Substitutions in a nanobody designed against KdsC

The target is the bacterial enzyme 3-deoxy-D-manno-octulosonate 8-phosphate phosphatase, KdsC.

Target sequence: MKNKIKNIKLIVLDVDGVLTNGKINMDSKGEEIKVFDVQDGYGLVLFKKAGFKTAILSARSAAAVTARAHDLKIDKVYQDAYPKINAYNCLLRDFQLTDEEVCFIGDDLPDLAVLRRVGLAVGVPNAVKEVHEVAHYVTQNAGGAGAVREVVELILKTQGKWEEILQSL

Starting nanobody, numbered sequentially along the chain: EVKLVESGGGLVQPGGSLRLSCAASGSISGIQARGWYRQTPGKQRDLVADIGVGGRTDYGDSVKGRFTISRDNTKNTVYLQMNSLKPEDTAVYYCYGFDGAGKEYWGQGTQVTVSS

Predicted structure:
Amino acid sequence: MKNKIKNIKLIVLDVDGVLTNGKINMDSKGEEIKVFDVQDGYGLVLFKKAGFKTAILSARSAAAVTARAHDLKIDKVYQDAYPKINAYNCLLRDFQLTDEEVCFIGDDLPDLAVLRRVGLAVGVPNAVKEVHEVAHYVTQNAGGAGAVREVVELILKTQGKWEEILQSL
Amino acid sequence: EVKLVESGGGLVQPGGSLRLSCAASGSISGIQARGWYRQTPGKQRDLVADIGVGGRTDYGDSVKGRFTISRDNTKNTVYLQMNSLKPEDTAVYYCYGFDGAGKEYWGQGTQVTVSS
Repeated sequence: MKNKIKNIKLIVLDVDGVLTNGKINMDSKGEEIKVFDVQDGYGLVLFKKAGFKTAILSARSAAAVTARAHDLKIDKVYQDAYPKINAYNCLLRDFQLTDEEVCFIGDDLPDLAVLRRVGLAVGVPNAVKEVHEVAHYVTQNAGGAGAVREVVELILKTQGKWEEILQSL
Repeated sequence: EVKLVESGGGLVQPGGSLRLSCAASGSISGIQARGWYRQTPGKQRDLVADIGVGGRTDYGDSVKGRFTISRDNTKNTVYLQMNSLKPEDTAVYYCYGFDGAGKEYWGQGTQVTVSS
């Protein structure tokens, strides 16, 4: 496990059920409202501060995701990514990375093809059974409730970068 | 604290089989992965096999198809079935655990010797 985590240079995130709790909130105009966790967001900022890359890989599209990704300076954003494996292959080419250098956090069946490929496959507690069965690591915190922050801290602590990051703040 | 105890090592002829066991004691509820590494003198520990909390298995390339990792959660034990053993499988085999805080747990190691 530790060696898998030491290789990681990129986190790729599902949105619904990972950055959010998986609930779909819509207003009376049919506009989607998403609820994100602020500690997840700052975790991603710290991950980038460590010199690493961040990406979003969603089978759906929402303006709230575009806005959040811009706010967090996410390096690559794929929405309407269907099937997800095609966008994943583009991420590897764009960043010149291998499967072993990627962490993916997923919650549902569309994530399985990517979860089977990546060097660190992560499931959230709210994920379906099939995601848990292919995951290397299952977070204690749920999607939209600190799961992403937990994974960032795990990676940075395991790589020996956490204390350096804290000292630089 | 988690403690890991290996058993089942020994001397075997090429083509033979061994089964390693690793019993865990202590608080294992936070363990995310368990498995086996091996080390020859002067070399780094290499992955042999691991099994994740959800049942995902991964194998080192040199042992795929010959070795099988399994677990019995009622006994807090993981097993390594080693078939078709070769002289190059001679090593110290370490039981391994990894928790959600990033801590590694290691057994004392057990010698496996495949002599021709």

All structures and binding effects described here are computed predictions that would need to be checked by experiment.

The first mutant combines G100S and G102A in the nanobody's CDR3, and is predicted to boost binding. S100 rests against target Y137, replacing a hydrogen bond from the glycine backbone, while A102, like the glycine before it, only grazes target L154 and T158. Small side chains may add contact and steady a flexible loop. Both substitutions are carried forward.

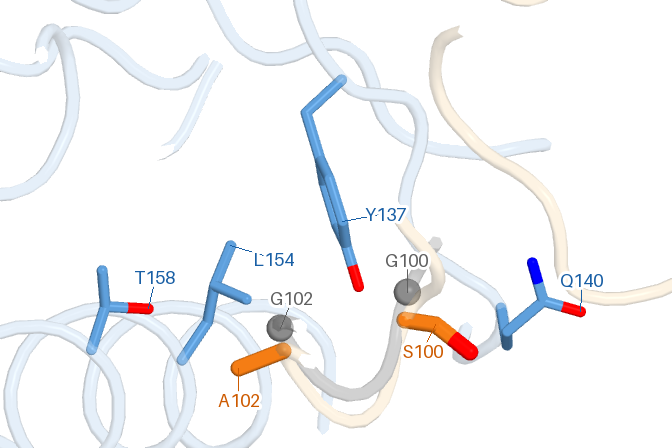
G100S and G102A with target Y137, Q140, L154 and T158; in close-ups, old side chains are gray, new ones orange and target residues blue. These views use one predicted model apiece and draw its polar contacts as dashes; only those that persist from model to model count as bonds in the text.

With G54R in CDR2 and Y96I in CDR3, the modelled interface deteriorates. R54 reaches target H132, which glycine hardly met, but I96 gives up the tyrosine's light contact with target M1 and K2. Either substitution could be responsible, and neither is kept.

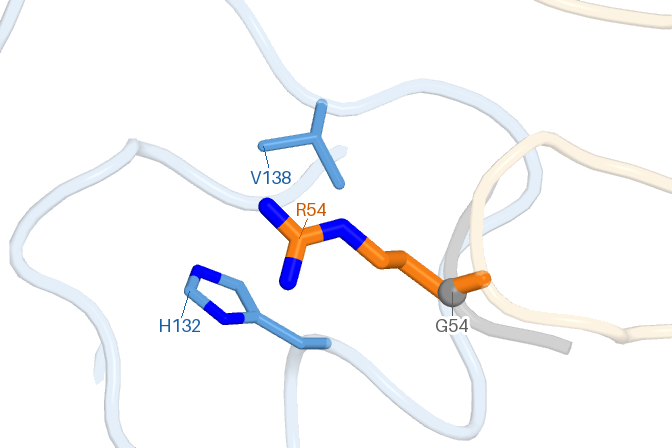
G54R with target H132 and V138.

G55A in CDR2 leaves predicted binding essentially unchanged. Both residues only skim target E133, so the added methyl group apparently has little to engage. Nanobody D50 gains a hydrogen bond to the backbone of target M1 without evident benefit, and G55 stays.

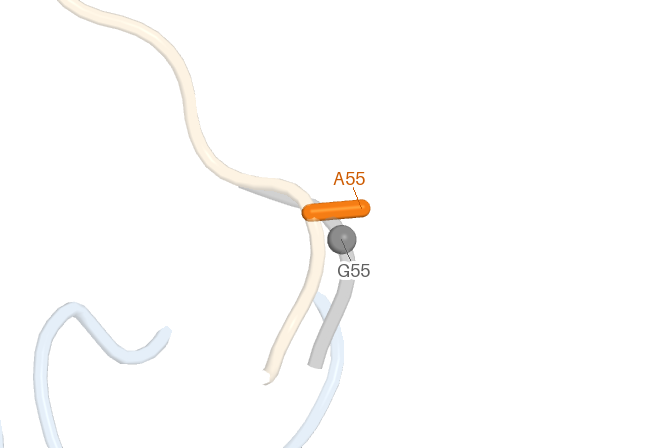
G55A, with no target residue close enough to be drawn.

A33T in CDR1 together with D58E in CDR2 is predicted to be tolerated. Threonine loosens the contact that alanine made with target M1. Glutamate preserves the charge and the salt bridge to target K4 but loses the hydrogen bond to target H136, and nanobody D50 loses its own bridge to K4. The pair offers no advantage and is set aside.

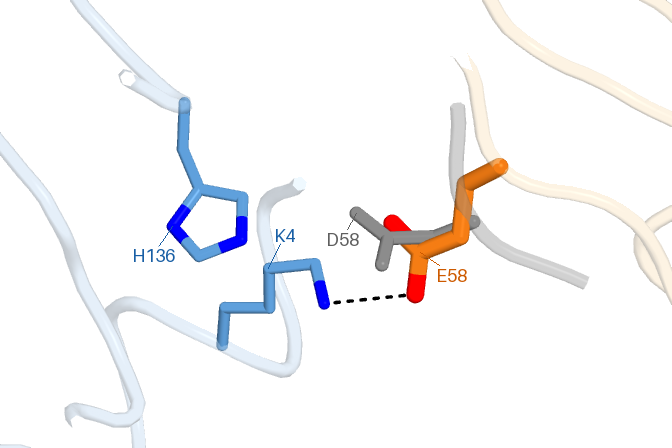
D58E with target K4 and H136.

For V53I in CDR2 with Y96W, predicted binding is again about the same. Isoleucine lies against target V138 as valine did, and tryptophan stays as peripheral to target M1 and K2 as tyrosine was. Enlarging these side chains seems to add little useful contact, and the best design so far stands.

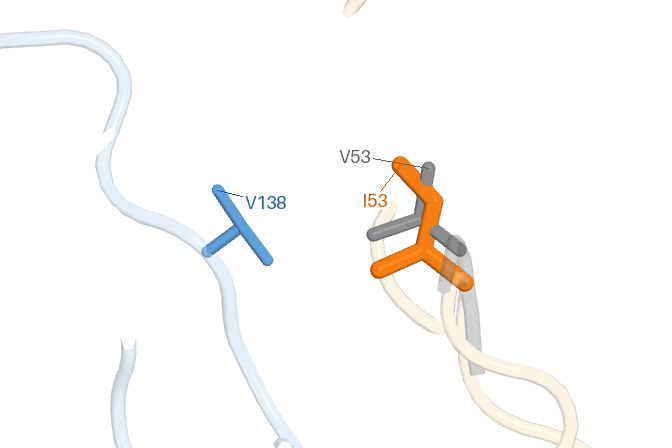
V53I with target V138.

The mutant carrying V53L and G54Y outperforms the best design so far in silico. L53 largely withdraws from target V138, while Y54 settles against both V138 and target H132. A broad aromatic ring plausibly suits a histidine and a valine better than glycine can, although its effect is not separated from that of the leucine. Both substitutions are kept.

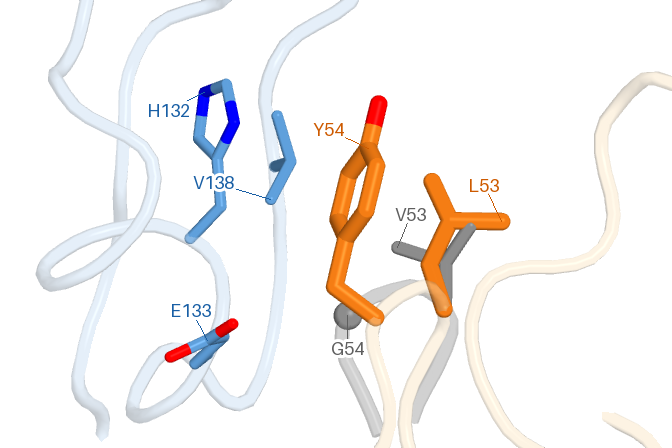
G54Y and V53L with target H132, E133 and V138.

R56T in CDR2 with S100A is predicted to diminish binding sharply. R56 lay along target V134 and H136, hydrogen bonding to the backbone of the former and to the histidine. The much shorter threonine bonds instead to the target backbone at E133 and A135 and loses that packing. A100 also loosens its hold on target Y137, and the salt bridge from nanobody D50 to target K4 disappears. Losing the arginine is a likely cause, though not an isolated one, and the mutant is discarded.

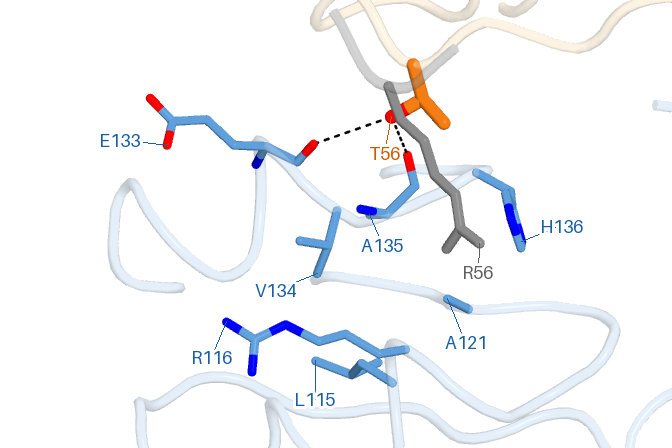
R56T with target L115, R116, A121, E133, V134, A135 and H136.

Y54D with Y96F is predicted to be severely damaging. The mutant cannot be placed reliably on the target, so its contacts are unknown. Aspartate removes the ring that covered target H132 and V138 and could bring a negative charge near target E133. Phenylalanine lacks the hydroxyl of Y96, a residue that in the best design so far hydrogen bonds to the backbone of target M1 and K2. Neither substitution is adopted.

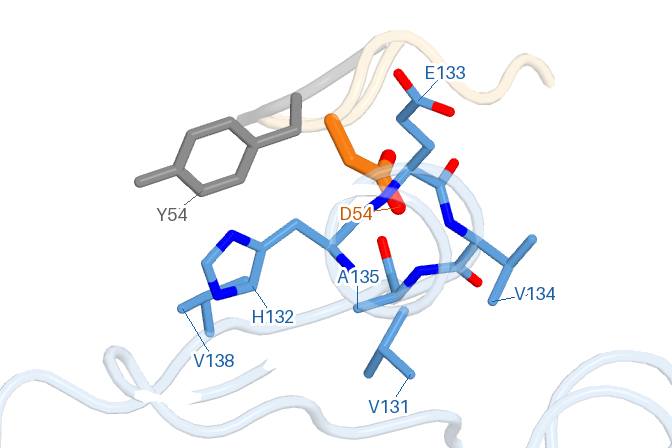
Y54D, laid onto the earlier design's pose, with target V131, H132, E133, V134, A135 and V138.

Y96L on its own greatly reduces predicted binding. Leucine makes no lasting contact with the target, so the hydrogen bonds to the backbone of M1 and K2 vanish, and nanobody D50 loses its salt bridge to target K4. This suggests that leucine unsettles the fit around the target's N-terminus. Y96 is retained.

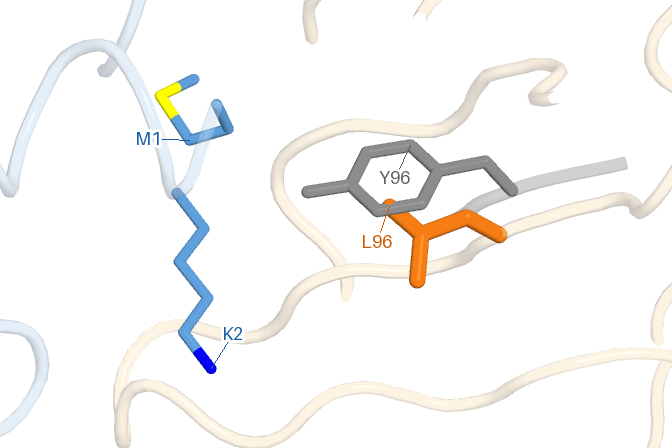
Y96L with target M1 and K2.

S100G and A102G restore the original glycines, and the mutant underperforms in silico. The contacts of S100 with target Y137 and of A102 with target T158 both fade to a light touch. This agrees with the first mutant in favoring small side chains here, without showing which matters more. Serine and alanine remain.

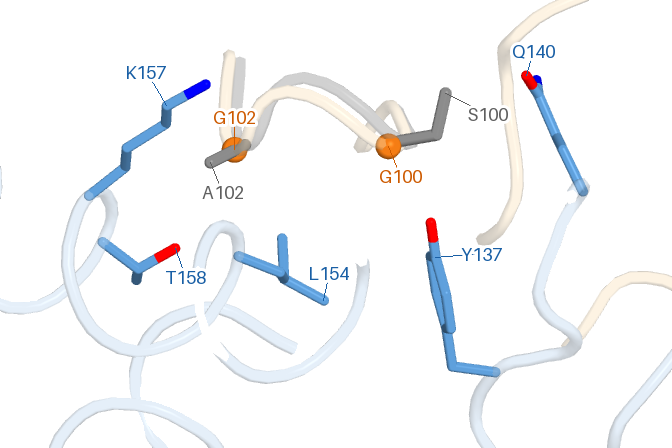
S100G and A102G with target Y137, Q140, L154, K157 and T158.

R34M in CDR1 combined with Y96T is predicted to be advantageous. The contacts do not explain this: position 34 has no persistent target contact before or after, and T96 gives up the hydrogen bonds to the backbone of target M1 and K2. Those bonds are therefore dispensable in this setting, and their loss may not be the whole explanation for Y96L. An effect within the nanobody itself is possible. The two substitutions go forward together.

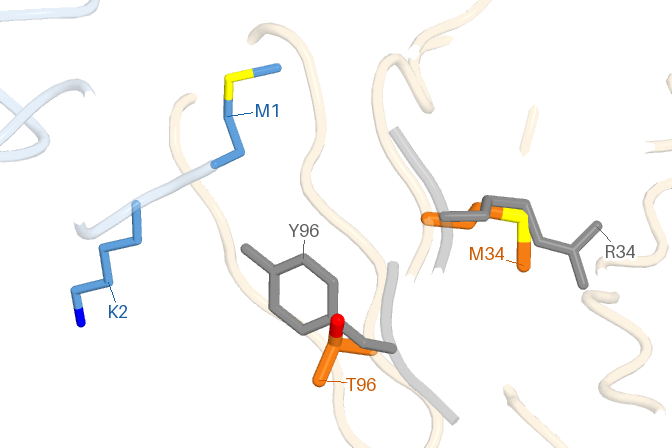
Y96T and R34M with target M1 and K2.

When D99F and A102V are introduced into CDR3, predicted binding is reduced. V102 sits more fully against L154 and T158 on a target helix, but F99 loses even the aspartate's slight contact with L154. The added hydrophobic bulk may disturb the loop more than it helps the interface. Both are dropped.

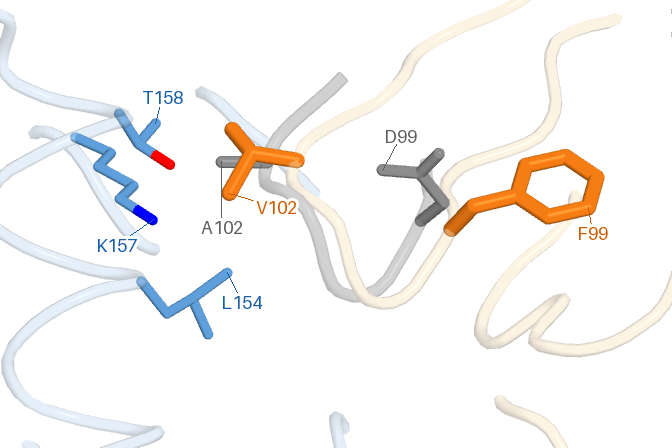
A102V and D99F with target L154, K157 and T158.

S100F with E104Q, also in CDR3, is predicted to diminish binding. In the best design so far, S100 touches target Y137 and hydrogen bonds to target Q140; phenylalanine touches both but cannot make that bond. Q104 stays against target K2 but, being neutral, forfeits the salt bridge. Either polar loss could account for the result, and the mutant is not kept.

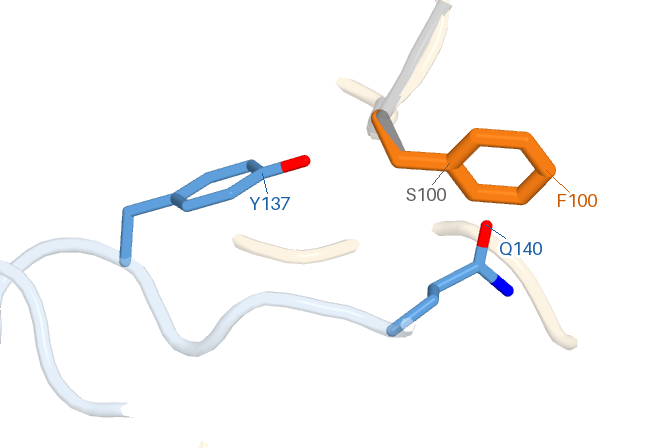
S100F with target Y137 and Q140.

Q32N in CDR1 with D58G is predicted to be tolerated. The shorter amide still meets target Y137 and hydrogen bonds to the backbone of target V138. G58 abandons the salt bridge to target K4 and the hydrogen bond to target H136, which suggests that D58 is not essential, perhaps because nanobody D50 also pairs with K4. With no net gain, Q32 and D58 stay.

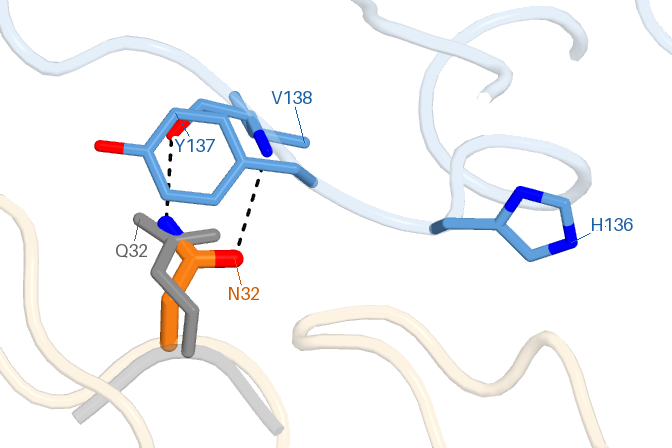
Q32N with target H136, Y137 and V138.

Predicted binding is unchanged by I28T in CDR1. Neither residue stays in contact with the target, which probably explains why a polar side chain serves as well as a hydrophobic one. I28 is left in place.

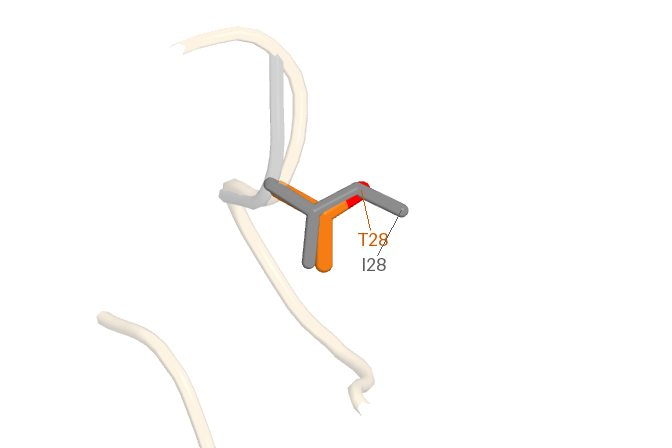
I28T, with no target residue near enough to be drawn.

With D58V and S100P, the modelled interface deteriorates markedly. Valine keeps only a faint contact with target K4 and H136, and proline touches target Y137 and Q140 without the hydrogen bond to Q140. Nanobody D50 also loses its bridge to K4, and nanobody R56 its hydrogen bond to H136. Since the mutant containing D58G was tolerated, the constrained proline backbone or the branched valine may matter more than the missing charge. Neither is carried forward.

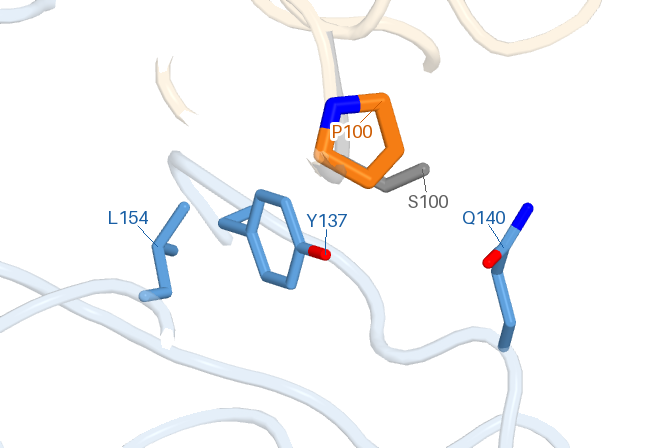
S100P with target Y137, Q140 and L154.

G52A in CDR2 improves predicted binding. The new methyl group fits against target H136, which glycine scarcely reached. Nanobody R56 gains hydrogen bonds to the backbone of target L115 and R116, while nanobody D58 loses its bond to H136. Alanine appears to fill a small gap and may help position the arginine. As the only substitution in this mutant, it can be credited with the gain, and it is kept.

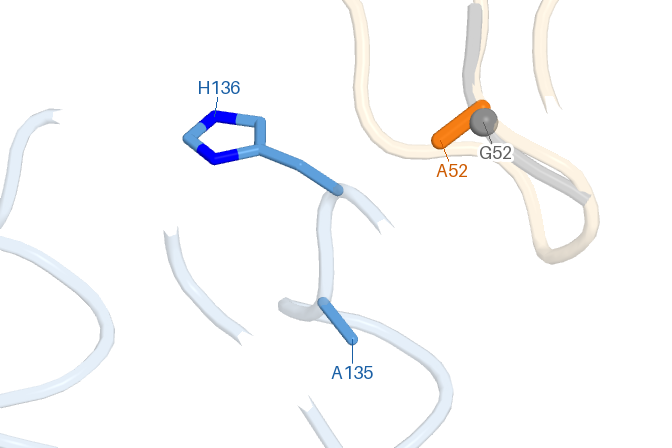
G52A with target A135 and H136.

The CDR2 pair D50I and R56K underperforms in silico. Isoleucine gives up the salt bridge to target K4 and merely brushes target M1. Lysine keeps the positive charge and still lies along target V134 and H136, but loses the hydrogen bonds to H136 and to the backbone of target L115, R116 and V134. Its single amino group probably cannot replace arginine's broad guanidinium group, although D50I may share the cost. Both are rejected.

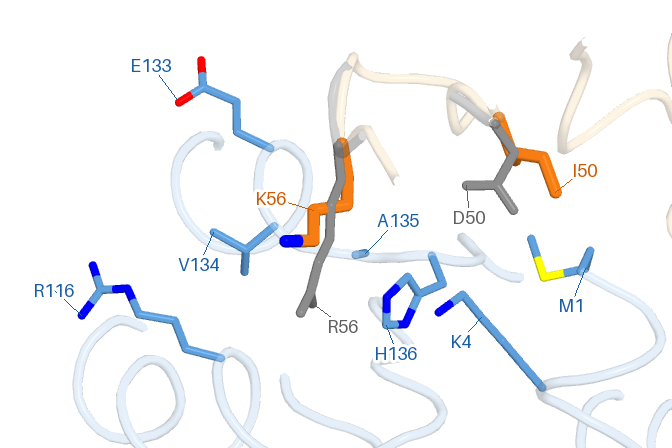
R56K and D50I with target M1, K4, R116, E133, V134, A135 and H136.

The best design overall is the G52A mutant, which carries R34M, G52A, V53L, G54Y, Y96T, G100S and G102A. It far outperforms the starting nanobody in silico, and its interface is modelled with confidence.

Final nanobody: EVKLVESGGGLVQPGGSLRLSCAASGSISGIQAMGWYRQTPGKQRDLVADIALYGRTDYGDSVKGRFTISRDNTKNTVYLQMNSLKPEDTAVYYCTGFDSAAKEYWGQGTQVTVSS

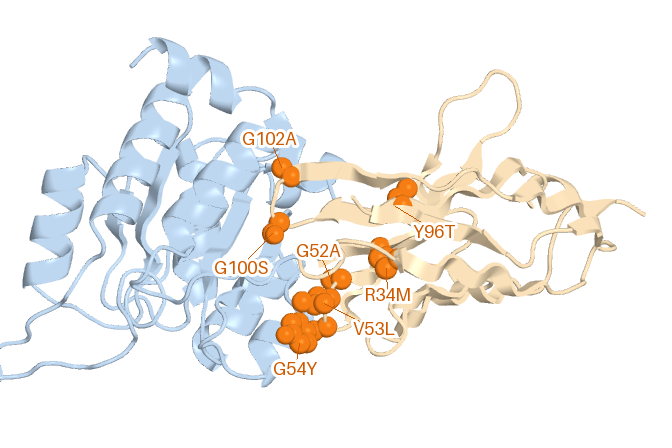
The whole final complex, with the target pale blue, the nanobody pale orange and the side chains that differ from the start as orange spheres.

The predictions favor a binder that closely follows the target from the helix at H132 through the loop containing H136, Y137, V138 and Q140. On the nanobody, this means alanine at 52 against H136, tyrosine at 54 over H132 and V138 (introduced with leucine at 53), and arginine at 56, whose reach and hydrogen bonding suit the target backbone at L115, R116 and V134. An amide at 32 and a small polar serine at 100 serve the other end of this stretch, with alanine at 102 beside target T158.

At the target's N-terminus, the models favor acidic partners for the lysines, with nanobody D50 and the more dispensable D58 facing K4, and E104 facing K2. Nanobody A33 touches target M1, and F98, which was never varied, provides hydrophobic contact with target M1, K2, I5 and L154. Methionine at 34 and threonine at 96 are favored as a pair, for reasons the contacts do not reveal.

The predictions argue against leucine at 96. More tentatively, because these substitutions came in pairs, they disfavor a charged residue at 54, replacing R56, removing the charge of D50 or E104, proline or phenylalanine at 100, and extra bulk at 99 and 102.